# Nanobody variants against an H15 domain-containing protein

The target is an H15 domain-containing protein from Candidatus Nitrosopelagicus sp.

Target sequence: MVFKKPKIPTKDVMKYIEKKKTVTYLQLVSKFCSNERDTELRNFVAHNLRQKIYLQINRGTLKRVSKGKYKFNHN

Starting nanobody, numbered sequentially along its chain: QVQLAESGGGLVQPGGSLRLSCSASGGTFRNYDLGWYRQAPGKQRELVASIGSSSSSYTNYADSVKGRFTISRDNVEKRVYLEMNNLKPEDTAVYYCNAFTPDTGYWGQGTQVTVSS

Predicted starting complex, target first:
Amino acid sequence: MVFKKPKIPTKDVMKYIEKKKTVTYLQLVSKFCSNERDTELRNFVAHNLRQKIYLQINRGTLKRVSKGKYKFNHN
Amino acid sequence: QVQLAESGGGLVQPGGSLRLSCSASGGTFRNYDLGWYRQAPGKQRELVASIGSSSSSYTNYADSVKGRFTISRDNVEKRVYLEMNNLKPEDTAVYYCNAFTPDTGYWGQGTQVTVSS
């Protein structure tokens, strides 16, 4: 059985955060990772999600407002 | 709290190899996802490779480095590595080590990699 490892498009994550204004990490996991039935694939997608968050924080397009909470940075 | 320090950068010919190392101090190292990012002059910082906190089997690579670069971690020595093979001029950048969780993240100061004839 061939297993594909989907990656979440960064633009979809950022559109969701922009719409919600402020999100928690758990909200992002629920939105982008929870529909994956396979535990290994779900963990991979969650890892991919965390990478996107930290890259966007470094770029200044996303801001950490408290532990596990982020907002879209319009600057 | 985690402090990160990169080493192993330098000048290398196209087709050559380098091994970057990142040492960590402080904190509970095994709890962090670890990554290597790079930034070339005039470009945005981009992901190169990352490795998960609870299992080394969860790695991710940029398409441009797949098959050439390998990330690994040593939780005992608190180190993360990037083995870079078949280096190309477009790999020229400052390489940054990163450690992160949903709650917090840390960056090293960077190490320069230059691939030039």

None of these binders has been made or tested, so structures and outcomes alike are predictions.

## CDR1 and CDR3 around target R50

Would you keep the D33Q+G52S+P102W variant or drop it?

Either way; predicted binding hardly shifts, and the starting design remains the parent. Binder D33 forms a salt bridge with target R50, whereas neutral Q33 hydrogen-bonds to target N48. Binder S52 meets target F44, and W102 lies against target Y25 and R50, as proline does. The nanobody shifts and trades hydrogen bonds elsewhere, so gains may offset losses.

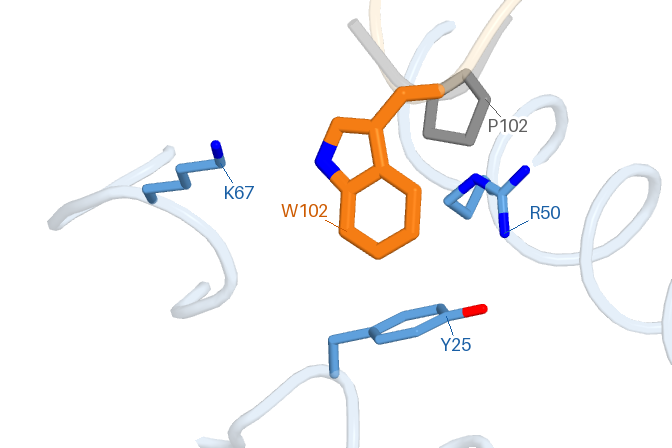
P102W near target Y25, R50 and K67, with the parent laid onto the new pose, the old side chain gray, the new one orange and target residues blue. Each close-up shows one of several predicted models, with close polar atoms joined by dashes; the text counts only contacts that most of the models share.

Is D33H+F100S+P102V a gain or a loss for binding?

A large predicted loss. The variant has no reliable placement on the target. It gives up the acid that pairs with target R50, the aromatic ring against target Q51 and Y54, and the proline beside target Y25. Any of these could matter.

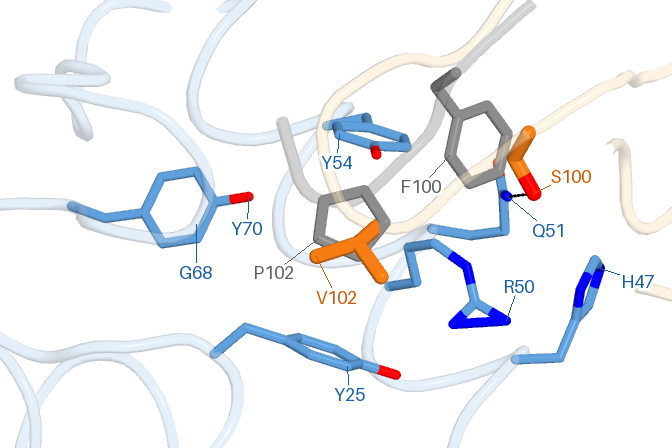
P102V and F100S near target Y25, R50, Q51 and Y54.

Is binding enhanced by S50L+F100N+T104L?

No, it is predicted to diminish, and the new contacts are uncertain. In the parent, binder S50 hydrogen-bonds to target H47 and Q51, which a leucine side chain cannot do. Losing the ring of binder F100 may also contribute, while T104 has little contact to lose.

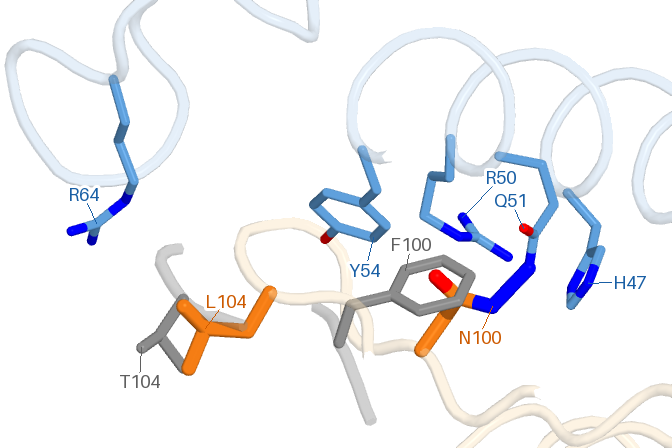
F100N and T104L near target Q51, Y54 and R64.

Would you keep D33Y+D103A or drop it?

Drop it; predicted binding suffers, and no clear pose emerges. Both changes remove acids from beside basic target residues: binder D33 pairs with target R50, and D103 rests against target K67 while hydrogen-bonding to the target G68 backbone. A poorer charge match is a plausible cause.

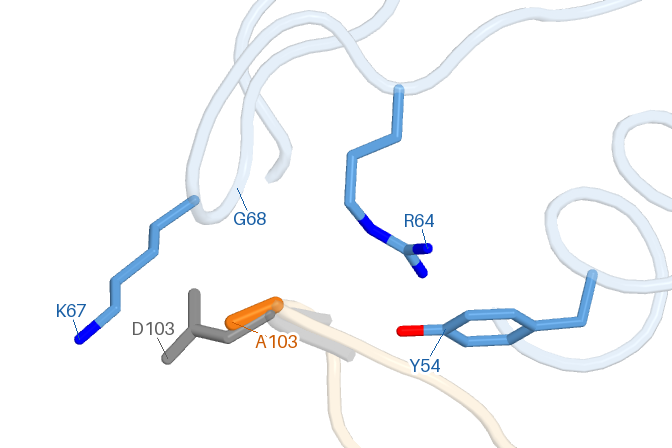
D103A laid onto the parent's pose, near target R64, K67 and G68.

## CDR2 and CDR3 along the target's helical surface

Does Y58F+T101D+P102R bring a gain or a loss?

Seemingly neither; the prediction is a wash, and the parent stays. Binder F58 keeps a ring against target F44, suggesting that the tyrosine hydroxyl is dispensable. Binder D101 only grazes the target. R102 retains proline's contact with target Y25 but not R50, while the binder D103 backbone gains a hydrogen bond to target Y54.

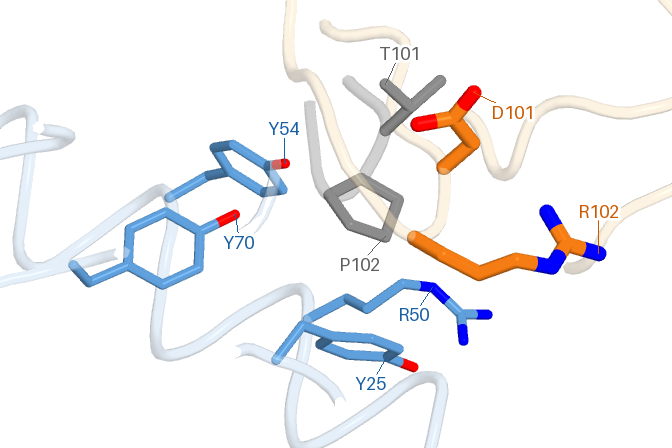
P102R and T101D near target Y25, R50, Y54 and Y70.

Is binding enhanced by I51Y+Y58W+T101N?

Yes, predicted binding is enhanced, and this variant becomes the parent. Binder W58 keeps tyrosine's contacts with target E40 and F44, extends to K5 and N43, and hydrogen-bonds to the E40 backbone. Binder N101 gains a backbone hydrogen bond to target R64, while Y51, like isoleucine, only brushes target H47. Binder D33 and the F100 backbone also gain hydrogen bonds to target Y54. The benefit could come from either loop.

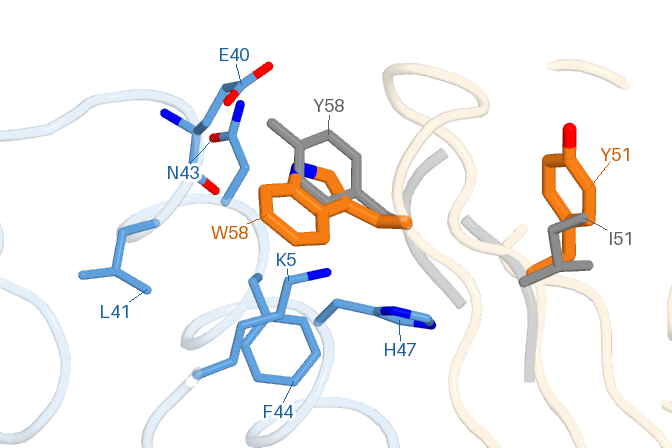
Y58W and I51Y near target K5, E40, N43, F44 and H47.

Would you keep W58Y+F100M+T104G or drop it?

Keep it; modelled binding improves, making this the parent. Binder Y58 sits against target N43, F44 and H47, giving up tryptophan's reach to K5 and E40. Binder M100 preserves phenylalanine's packing and backbone hydrogen bond with target Y54, and position 104 stays marginal. The binder D103 backbone loses its bond to target R64, so the contacts do not explain the gain.

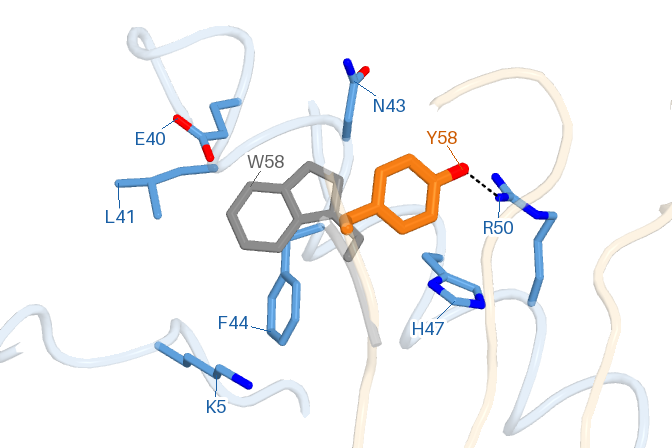
W58Y near target K5, E40, N43, F44 and H47.

Is D33E+G52N a gain or a loss, in your view?

A heavy loss in the prediction, with no dependable pose. Binder D33 now engages both target R50 and Y54. Glutamate keeps the charge but is one carbon longer, which may spoil that geometry. Alternatively, asparagine may crowd the spot where binder G52 skims target H47.

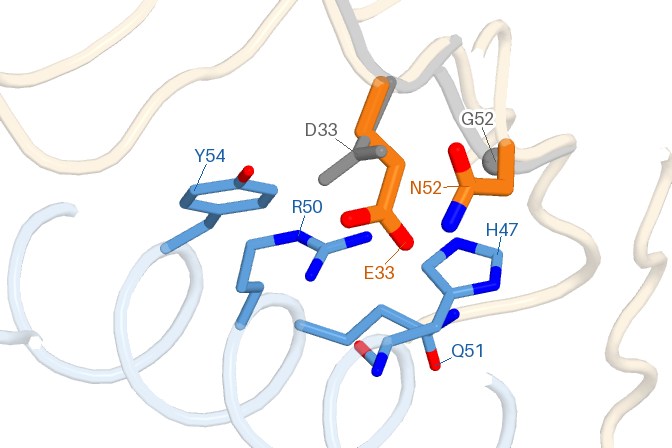
D33E and G52N laid onto the parent's pose, near target H47, R50 and Y54.

Does S50Y+S57W+P102D enhance binding?

No, expected binding is greatly diminished, and the pose is unresolved. Tyrosine may be too bulky where binder S50 bonds to target H47 and Q51. Aspartate removes the ring of binder P102, which nestles against target Y25 and R50 while its backbone bonds to target R64, G68 and Y70. Binder S57 has no lasting contact to lose.

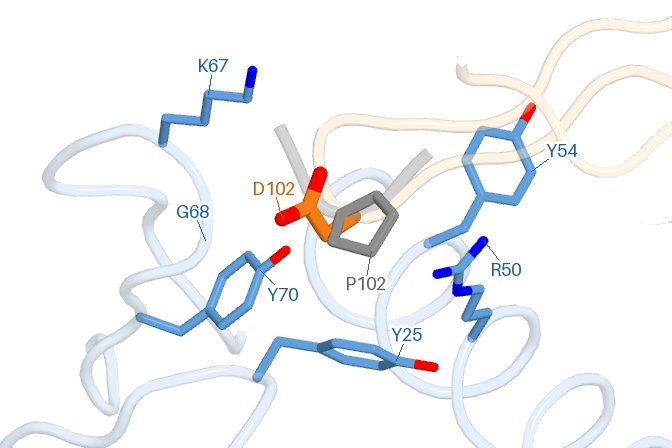
P102D near target Y25, R50, G68 and Y70.

Would you keep Y58V+M100G or drop it?

Keep it; computed binding improves, and both changes pass into the parent. Binder V58 touches target N43, F44 and H47 just as tyrosine does, so this patch apparently needs no aromatic ring. Binder G100 loses methionine's packing against target Y54 but retains the backbone hydrogen bond. Smaller residues may let the loops settle more easily, though no new contact accounts for the gain.

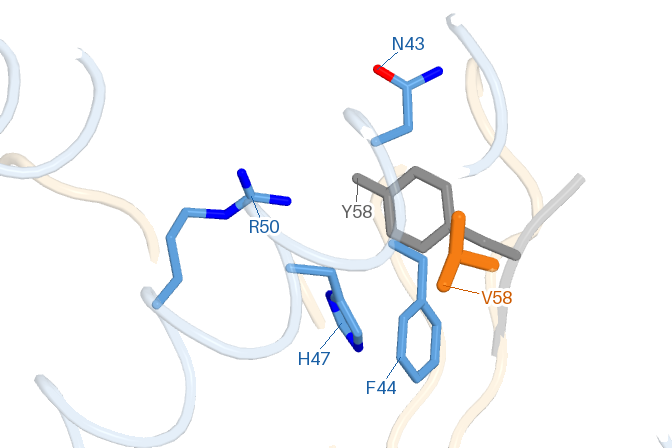
Y58V near target N43, F44 and H47.

## The binder loops around target H47, Y54 and G68

Is D103F+G104Y a gain or a loss for binding?

A large computed loss, leaving the nanobody's position uncertain. Phenylalanine removes the charge of binder D103 beside target K67 and cannot supply its hydrogen bond to the target G68 backbone. Tyrosine adds bulk where binder G104 lies near target R64. Either could dislodge CDR3.

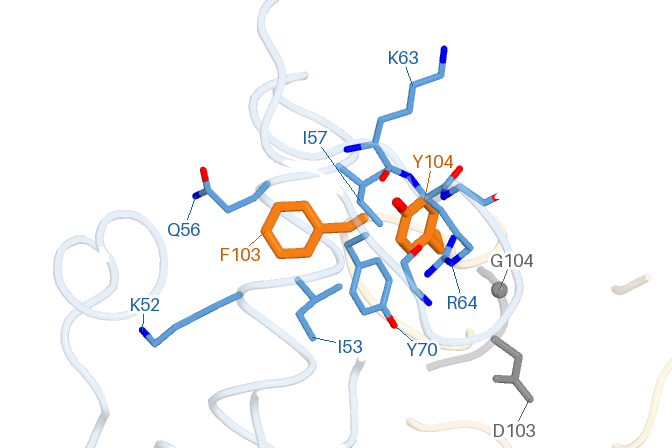
G104Y and D103F laid onto the parent's pose, near target K63, R64, V65 and Y70.

Is binding enhanced by T59S+G100L?

No, it is predicted to fall sharply, with no settled pose. Binder T59 only grazes target F44, and G100 bonds to target Y54 through its backbone. Leucine's branched shape may fit poorly, but size alone is a weak explanation, since earlier parents accommodate phenylalanine and methionine. T59S may share the blame.

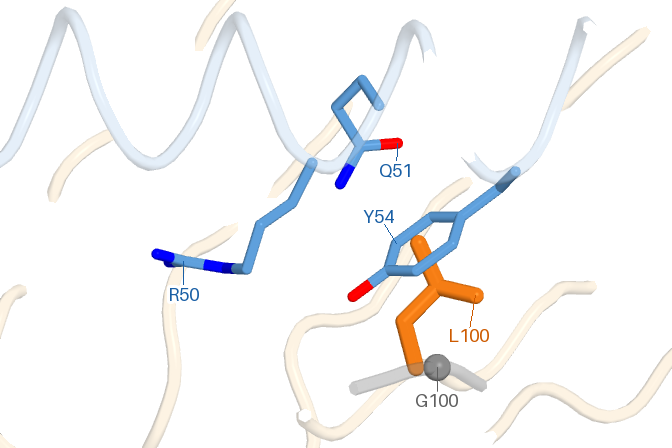
G100L laid onto the parent's pose, near target R50, Q51 and Y54.

Would you keep D33L+G104L or drop it?

Drop it; predicted binding suffers badly, and the new contacts cannot be assigned. Leucine resembles binder D33 in shape but can form neither its salt bridge to target R50 nor its hydrogen bond to target Y54. Replacing binder G104 may also restrict how CDR3 bends.

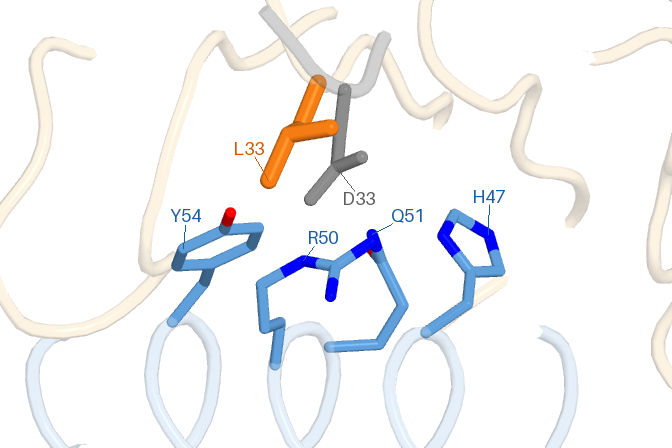
D33L laid onto the parent's pose, near target H47, R50 and Y54.

Does G100T+D103N+G105Q amount to a gain or a loss?

A steep modelled loss, without a trustworthy pose. Asparagine keeps roughly the shape of binder D103 but removes its charge beside target K67. The other changes replace flexible glycines near target Y54 and R64, so charge and loop shape are both possible causes.

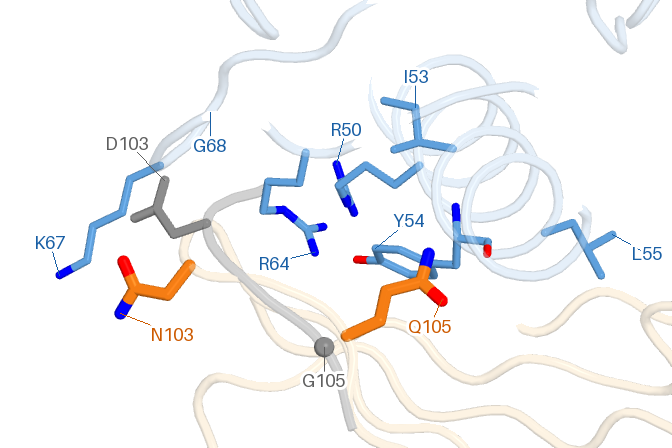
G105Q and D103N laid onto the parent's pose, near target Y54, R64, K67 and G68.

Is binding enhanced by S50R+Y51F+P102V?

No, predicted binding is much diminished, and placement is unclear. Arginine puts a long, positive side chain where small binder S50 bonds to target H47. Valine lacks the ring that may hold the binder P102 backbone ready for target G68 and Y70. Binder Y51 has little direct contact to lose.

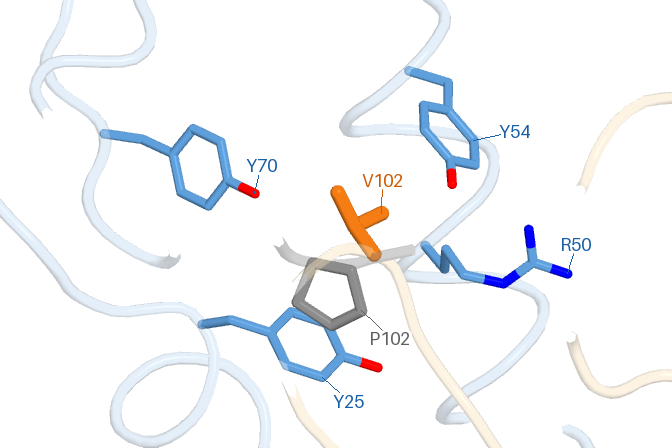
P102V near target Y25, R50, Y54 and Y70.

Would you keep G100D+N101D+D103V or drop it?

Drop it; expected binding suffers severely, and no convincing pose remains. Binder G100 and N101 bond to target Y54 through their backbones, so acids there may lack suitable partners. Valine meanwhile removes the acid beside target K67. Extra negative charge evidently does not suffice, even on this basic surface.

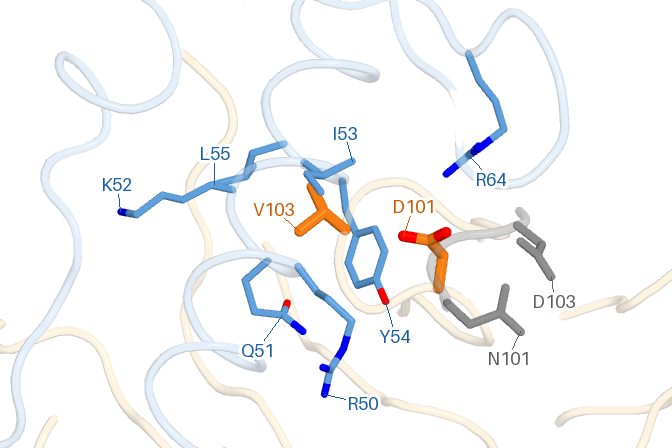
D103V and N101D laid onto the parent's pose, near target R50, Y54 and R64.

Is D33E+P102D+G104T a gain or a loss?

A large predicted loss, with the pose in doubt. Binder D33 and P102 both touch target R50, so lengthening one and removing the other's ring may disrupt that fit. Threonine at binder position 104 could also stiffen the loop.

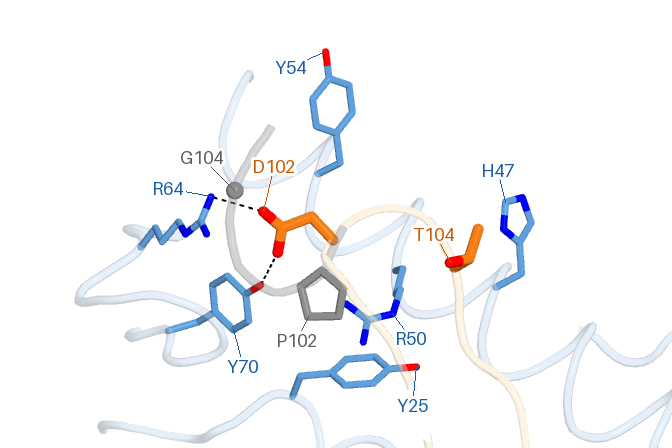
P102D and G104T near target Y25, R50, R64 and Y70.

## The whole interface

The best design comes from the Y58V+M100G variant and differs from the start by I51Y+Y58V+F100G+T101N+T104G. Its predicted binding is far better than the starting design's, though the modelled interface carries only moderate confidence.

Final sequence: QVQLAESGGGLVQPGGSLRLSCSASGGTFRNYDLGWYRQAPGKQRELVASYGSSSSSVTNYADSVKGRFTISRDNVEKRVYLEMNNLKPEDTAVYYCNAGNPDGGYWGQGTQVTVSS

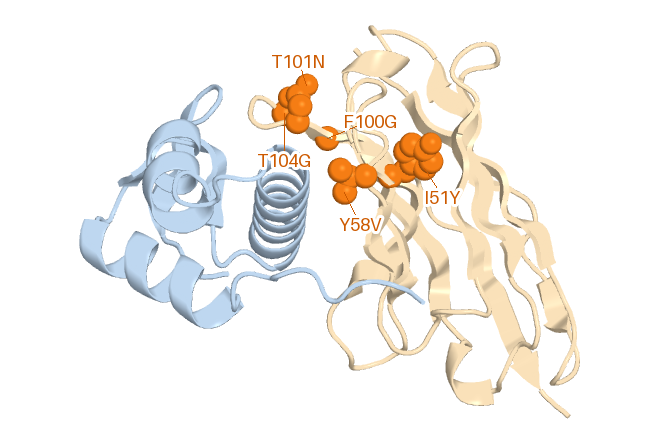
The final complex, with the target pale blue, the binder pale orange and the side chains that differ from the start as orange spheres.

What does this target want from a binder?

The predictions favor short acids at binder positions 33 and 103, the first engaging target R50 and Y54, the second target K67 and G68. They also favor small, polar binder S50 beside target H47 and Q51, and a hydrophobic side chain at 58 against target F44, where valine suffices.

In CDR3, the favored combination has glycines at 100 and 104, backbone hydrogen bonds from 100 and 101 to target Y54, and P102 against target Y25 and R50. The binder framework contributes too: Y37 meets target Q51 and L55, N60 meets target K7 and F44, and Q44, R45 and W107 together cover target N58 and R59.

The predictions disfavor variants with bulk at binder position 50, replacements for D103, or valine or aspartate at 102. Replacing D33 is also risky, with only the glutamine variant breaking even, in a shifted pose. Because every variant combines changes, these preferences for individual positions remain inferences.